# Designing a minibinder for a Gilliamella apicola HTH protein

The target is an HTH crp-type domain-containing protein from Gilliamella apicola, possibly just one domain of it.

Target sequence: MNYVVWDLSAFPCCLKLNSILERKISYVKNEILAKSNTPFTKFYIIHSGALKTFVTTSDNHQRVNGFYLPGDIVGLDSIATQVYNNNIQALSNTLVCELYYDELMSLVDTQKNIRDLVFNLLSSDIYNYQKLVLCYSQKKADERVATFIYSLYQRYEKKGHSSLNIKLMMSRADIANYLGLTIETVSRNLSKLQEQNILLARGKYLFIKNLNGLIDLGN

Starting binder sequence: SELEELIEILKKILESGDINESIVDKLMDLQPAIKAAGGGNLTPDERKAISLIQKIFYKFLKSN

Predicted complex (target, then binder):
């Protein structure tokens, strides 16, 4: 699965973008950055911490549909609708850059490299959600869990921080909600991966012992 | 040097057996910073620091 990230170091010559990206705003764990169906004004670029996106269904349950890690941008889906389509919530103490819609559109109009980045981010999002749909329709619980862990590995690899050590920035409950599984099913499948010597897990921390085994299982 | 001091601190952490989540959180941030500073060609001391970090992480996970 290919991930495109907002790489702040790629644009050192754009003084306007650098000025915008140096403005950091903090959110505490569980704080709502934006509520669904409110007017869309800004994107969020994660500097540290993590965010989730979710909707509240008619039965008043959360449906988590995205996790966002440092280097990711939240809000690209709202360009078309001009409202926040999802609630955006901090999973931990999180530092973001707030980028207003008009600011990004101005940069897209004037900076080819930023325009190309935004199109690549949109394209990557489409592809990733297509793969998630196939996951829900084709994969068993153990395959979904393995695919999810591998996706986190890939995301850190693309950020230049390739590591078999993974911190889960989200809870077991959020992972289960995202994958359409119960908490018990996620926990049971993590235990199976440990029994198979594919990974070690303790709390929010994982170590991938057998990367090829993880890849094979997620197929 | 700062890297030599880090290596001594990592050795003490590994030997003490007192590894908690706070230490692990800090080490998770430190490993990519060492790799980034090395620019793809790690010095022997950088490799040693990364190896010690891995051992500490293993010890934390194994003490389930």
């Amino acid at each position: 699965m290919n991930y495109v990230v907002w790489d702040l170091s790629a644009f050192p010559c754009c003084l306007k973008l650098n000025s915008i990206l140096e403005r950091k705003i903090s959110y505490v764990k569980n704080e709502i950055l934006a509520k669904s169906n409110t007017p869309f004004t800004k994107f969020y670029i994660i500097h540290s911490g993590a965010l989730k996106t979710f909707v509240t269904t008619s039965d008043n349950h959360q449906r988590v549909n995205g996790f966002y890690l440092p280097g990711d941008i939240v809000g690209l889906d709202s360009i078309a609708t001009q409202v926040y389509n999802n609630n955006i919530q901090a999973l931990s103490n999180t530092l973001v850059c707030e980028l207003y819609y008009d600011e990004l559109m101005s940069l897209v109009d004037t900076q080819k490299n930023i325009r190309d980045l935004v199109f690549n981010l949109l394209s990557s999002d489409i592809y990733n959600y297509q793969k998630l749909v196939l996951c829900y329709s084709q994969k068993k619980a153990d395959e979904r869990v393995a695919t999810f862990i591998y996706s986190l590995y890939q995301r850190y690899e693309k950020k230049g921080h390739s590591s078999l050590n993974i911190k889960l920035m989200m809870s077991r409950a959020d992972i289960a909600n995202y994958l359409g599984l119960t908490i018990e099913t996620v926990s049971r499948n993590l235990s199976k991966l440990q029994e198979q010597n594919i990974l070690l897990a303790r709390g929010k921390y994982l170590f991938i012992k057998n990367l090829n085994g993880l890849i094979d299982l997620g197929n | 040097s700062e890297l030599e001091e880090l290596i001594e601190i990592l050795k003490k952490i590994l030997e003490s057996g007192d590894i908690n989540e706070s230490i692990v959180d800090k080490l998770m941030d430190l490993q990519p910073a060492i790799k980034a500073a090395g620019g793809g060609n790690l010095t022997p001391d950088e490799r040693k620091a990364i190896s010690l970090i891995q051992k500490i992480f293993y010890k934390f996970l194994k003490s389930n």

All structures and binding outcomes here are predictions from modeling, and none is a measurement.

## The end of helix 2 and the binder's C-terminus

What does K35R, in binder helix 2, do?

Prediction: The substitution is tolerated, and the starting sequence remains the working design. K35 hydrogen-bonds to the backbone of target S162, whereas R35 lies against target H161. One long, positive side chain apparently serves as well as the other.

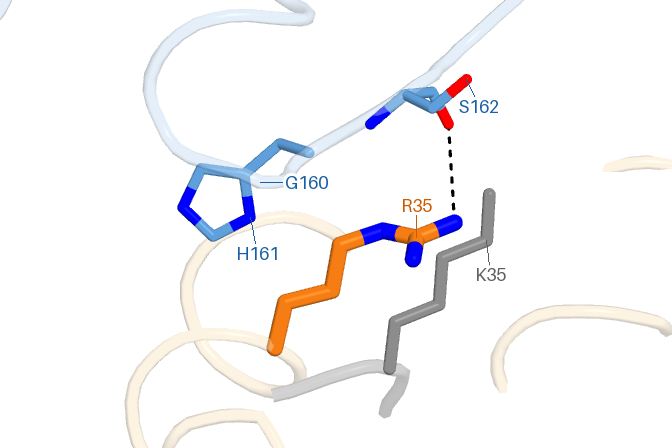
K35R near target G160, H161 and S162, with the old side chain gray, the new one orange and target residues blue. Only one of the repeated predictions is pictured each time, with dashes for its possible hydrogen bonds; only those that persist from model to model count as bonds in the text.

How does F60T+S63N, in helix 3, fare?

Prediction: It comes out behind and is dropped. F60 rests against target R202 and Y205, and both its backbone and S63 hydrogen-bond to R202. The variant cannot be placed reliably, so neither substitution can be singled out.

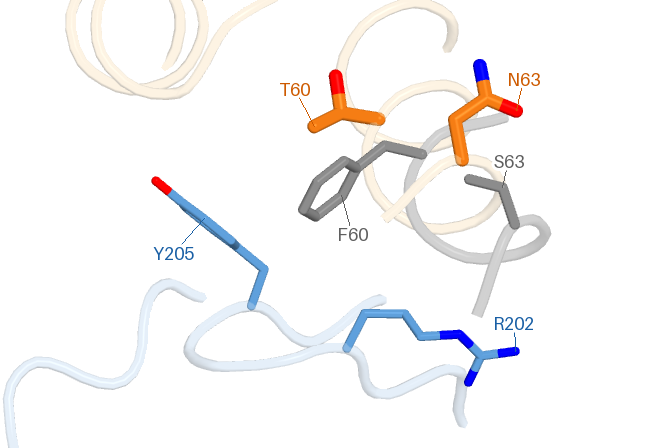
F60T+S63N beside target R202 and Y205.

What about P32T+F60Y, spanning helices 2 and 3?

Prediction: The score is about level, and the working design stays. T32 touches target H161 just as proline does. Y60 loses contact with target Y205 but keeps the backbone bond and packing with R202, suggesting that another aromatic ring can fill this role.

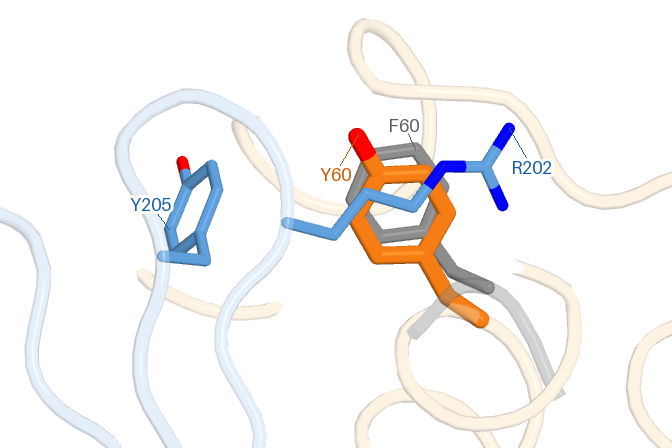
F60Y beside target R202 and Y205.

What happens with F60S alone?

Prediction: It is damaging and is not kept. No dependable bound structure emerges. Serine could still offer a backbone hydrogen bond, so the likely cause is removal of the ring that covers target R202 and Y205.

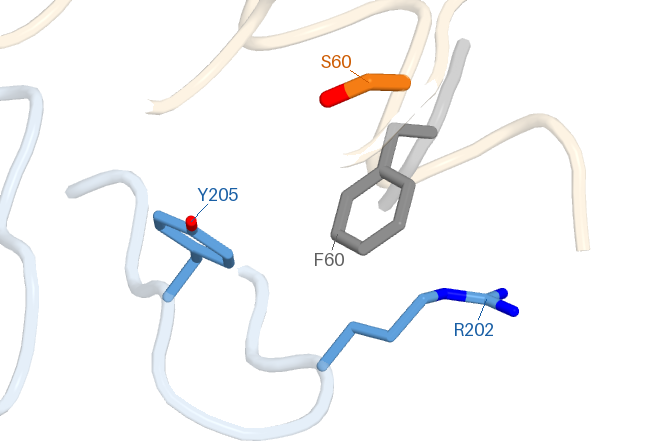
F60S with target R202 and Y205.

And S63A alone?

Prediction: This variant is neither ahead nor behind, so S63 stays. Alanine has no hydroxyl to bond with target R202 and only grazes it. That hydrogen bond seems dispensable.

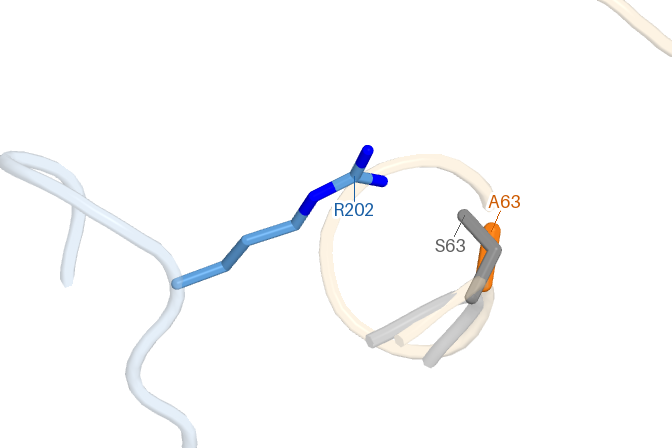
S63A next to target R202.

## The helix faces along the target's strands

How does F57Y+Y58A, in the middle of helix 3, compare?

Prediction: The pair is tolerated but not adopted. Y57 preserves the packing against target N165, Y205, L206 and F207, and adds hydrogen bonds to the backbone of I166 and L206. A58 gives up tyrosine's contacts with target L200 and F207. The effects may cancel, or both may be small.

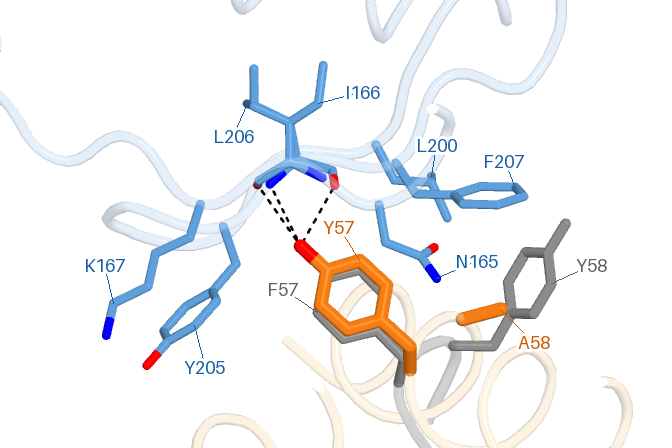
F57Y+Y58A among target N165, I166, K167, L200, Y205, L206 and F207.

What does M28F, in helix 2, do?

Prediction: It comes out ahead and becomes the working design. Methionine touches target N165 and I166, while phenylalanine reaches Y156, H161, N165, K167 and Y205, and its backbone hydrogen-bonds to H161. A broad, rigid ring plausibly fits better among these aromatic residues and the lysine's hydrocarbon stem. Binder K35 also shifts its hydrogen bond to the backbone of target G160.

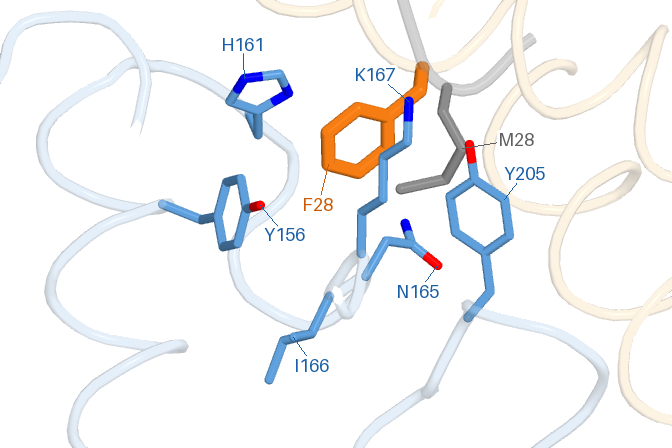
M28F among target Y156, H161, N165, I166, K167 and Y205.

What follows from K35R+Q54E+F57M, across helices 2 and 3?

Prediction: The result is a gain, and all three substitutions carry forward. R35 keeps the backbone bond to target G160, M57 takes over the packing on N165 and Y205, and E54 only brushes S162, where glutamine makes firmer contact. These contacts do not explain the gain. K35R alone makes little difference in the starting design, but its share here is unknown.

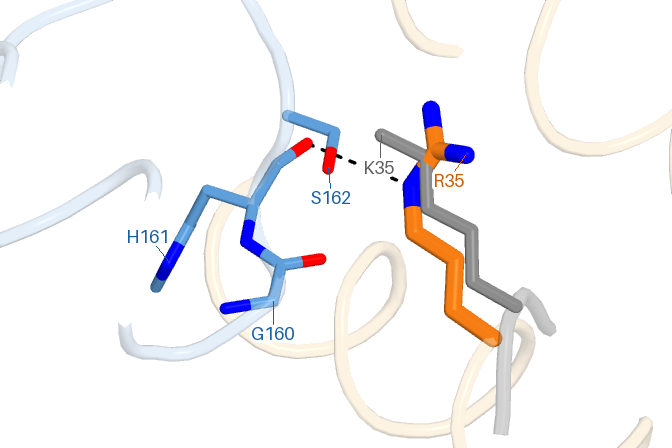
K35R with target G160, H161 and S162.

How does I9R+K48E+L61V, in helices 1 and 3, fare?

Prediction: It is superior by the score and replaces the working design. Positions 9 and 48 have no lasting target contact before or after. The smaller V61 retains the largely hydrophobic patch of target L200, A201, Y205 and F207 but leaves R202 and L206. Valine evidently suffices, though the benefit could instead come from the changed charges elsewhere.

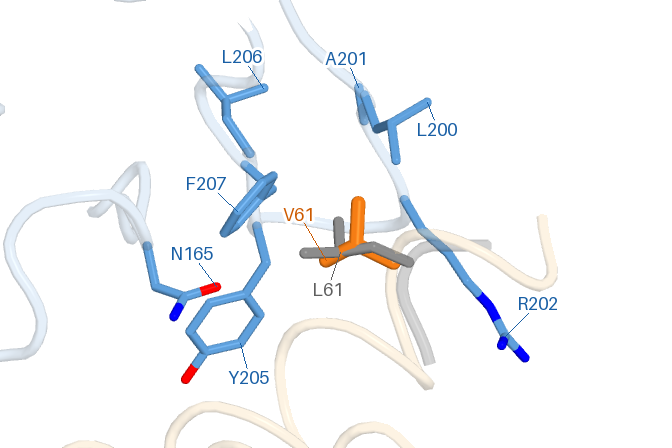
L61V near target N165, L200, A201, R202, Y205, L206 and F207.

## Around target K167, K204 and Y205

What is the effect of E21D+F28T+E54T, on helices 2 and 3?

Prediction: The loss is large, and the variant is discarded. E21 forms a salt bridge and a hydrogen bond with target K204 and leans on Y205, whereas the shorter D21 merely skims Y205. T28 keeps K167 but loses Y156, H161 and Y205. T54 moves from target S162 to F207. Reduced reach at 21 and 28 is a plausible cause, though neither is isolated.

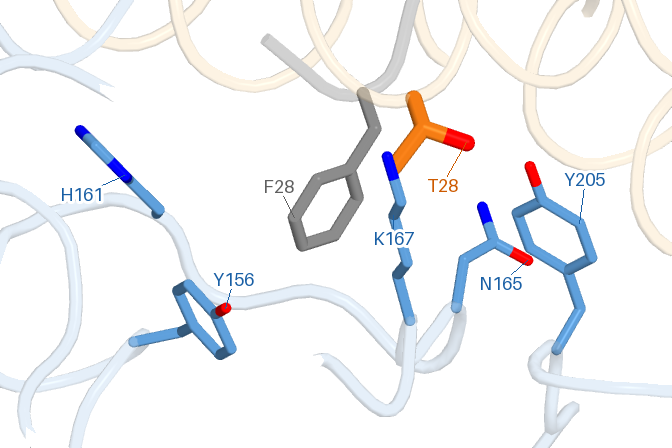
F28T with target Y156, H161, N165, K167 and Y205.

How does D25Y+F60L+V61Q, also on helices 2 and 3, compare?

Prediction: It falls far behind and is set aside. Its binding position is uncertain, so only the old contacts offer clues. Y25 removes the charge that pairs with target K167 and K204, L60 removes the ring over R202 and Y205, and Q61 brings a polar amide to a hydrophobic patch. Any of these could contribute.

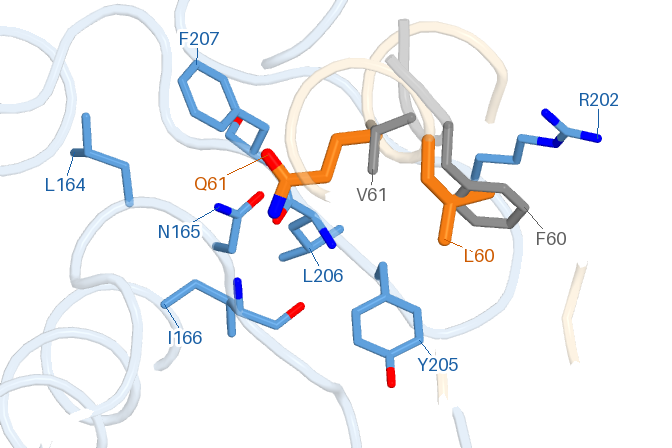
V61Q and F60L, laid onto the earlier design's pose, near target L164, N165, I166, R202, Y205, L206 and F207.

What about E21D+F28M+E54R?

Prediction: This combination is severely damaging, and the working design stands. The model finds no convincing placement. The variant shortens the acid that reaches target K204, undoes M28F and reverses the charge near target S162, and these effects cannot be separated.

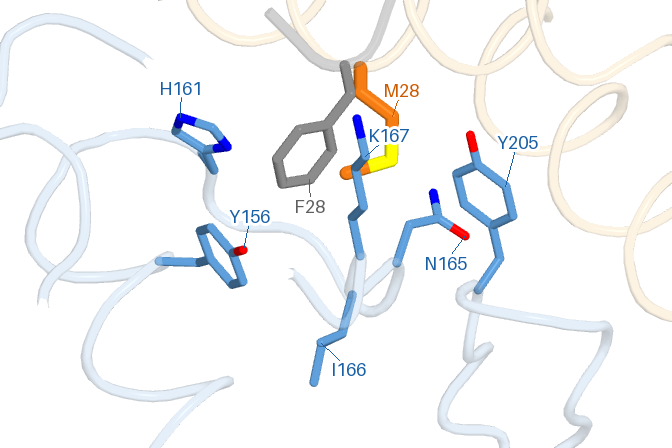
F28M with target Y156, H161, N165, I166, K167 and Y205.

What does F28L do on its own?

Prediction: It is markedly inferior by the score, so F28 stays. Leucine touches target N165, K167 and Y205 but misses Y156 and H161, and binder E21 loses its hold on target K204. Hydrophobicity alone seems insufficient: the ring's size and shape may also help position the rest of helix 2.

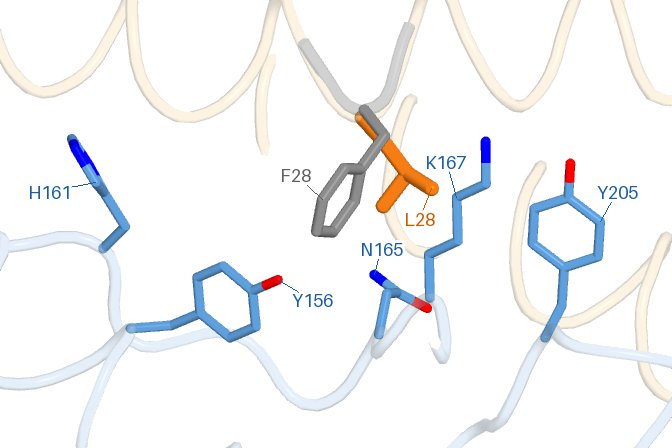
F28L with target Y156, H161, N165, K167 and Y205.

How does D25E+E54D+N64L, which includes the binder's C-terminal residue, fare?

Prediction: It comes out behind and is not retained. E25 keeps the salt bridge to target K167 but loses aspartate's links to K204 and Y205, and binder E21 also lets go of K204. D54 trades contact with target S162 for a hydrogen bond to S163. L64 still touches target R202 but loses the bond to A201's backbone. Side-chain length may matter at 25 even with the charge preserved, though the other substitutions cloud this inference.

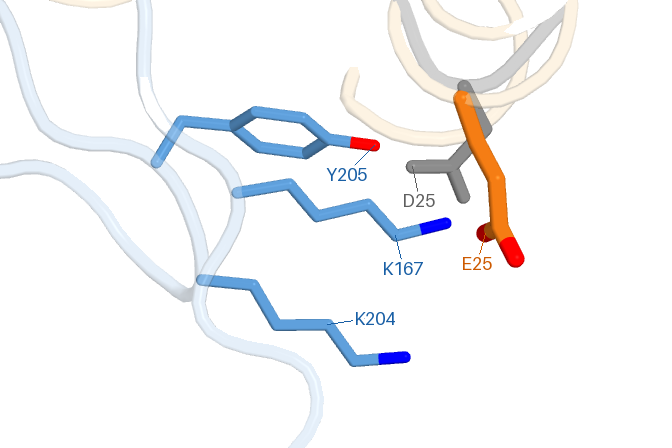
D25E beside target K167, K204 and Y205.

## The edges of the interface

What does A36E+S51A, in helices 2 and 3, do?

Prediction: The pair is advantageous and joins the working design. Neither position touches the target consistently, before or after. Nearby, binder R35 gains a hydrogen bond to target H161 and binder E54 one to target S163, while binder F28 and P32 lose contact with H161. The effect is presumably indirect, perhaps through alanine's preference for helices or altered surface charge.

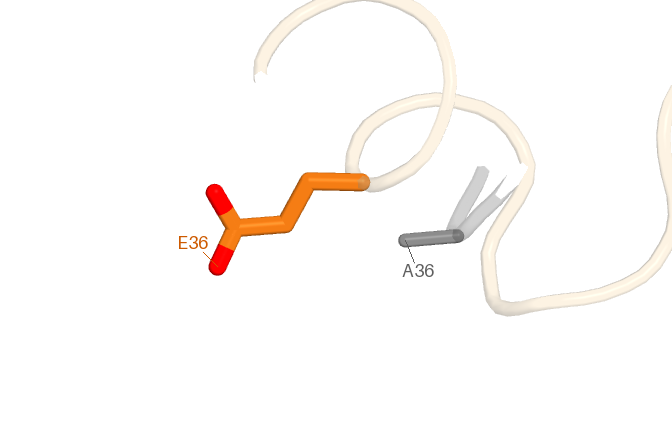
A36E, with no target residue close enough to be drawn.

What is the effect of F60M+N64L, at the binder's C-terminal end?

Prediction: It brings a large loss and is not carried forward. M60 keeps the backbone bond to target R202 and the packing on R202 and Y205, while L64 loses the hydrogen bond to target A201. Farther away, the E21 salt bridge to target K204 and the R35 contacts with target H161 disappear. Methionine may be a poor stand-in for the ring despite having the same neighbors, but N64L could also be responsible.

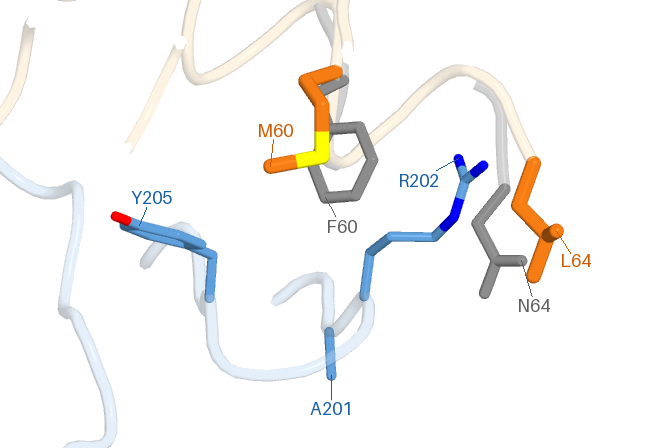
F60M+N64L beside target A201, R202 and Y205.

## What this target wants from a binder

The best design carries I9R+M28F+K35R+A36E+K48E+S51A+Q54E+F57M+L61V. It is far ahead of the start in the prediction, and its interface is modeled with confidence.

Its sequence: SELEELIERLKKILESGDINESIVDKLFDLQPAIREAGGGNLTPDEREAIALIEKIMYKFVKSN

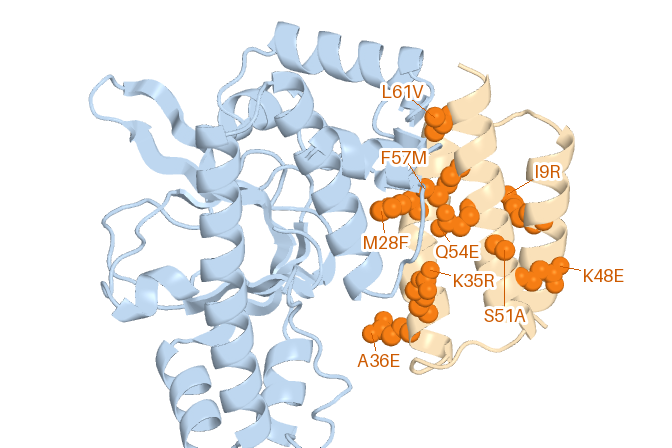
The whole final complex, with the target pale blue, the binder pale orange and side chains that differ from the start as orange spheres.

The predictions favor a binder whose helices 2 and 3 surround target Y205 with V24, F28, M57, F60 and V61. The clearest preference is phenylalanine at 28, which also reaches target Y156 and K167. Position 60 appears to need an aromatic ring against target R202. Methionine at 57 and valine at 61 supply enough hydrophobic surface, although neither is tested alone.

Around this core, the models favor acidic E21 and D25 facing target K204, a long basic residue at 35 by the target's G160 and H161 loop, and polar partners: E54 for target S163 and N165, and N64 for the backbone of target A201. Support for the acids and N64 comes from combined substitutions, so it is less certain. The S63 hydroxyl appears optional.

The changes to avoid, by these predictions, are smaller or nonaromatic residues at 28 and 60. Changing the length of the acids at 21 and 25, putting glutamine at 61 or putting leucine at 64 also warrants caution, since each occurs only in variants predicted to bind less well.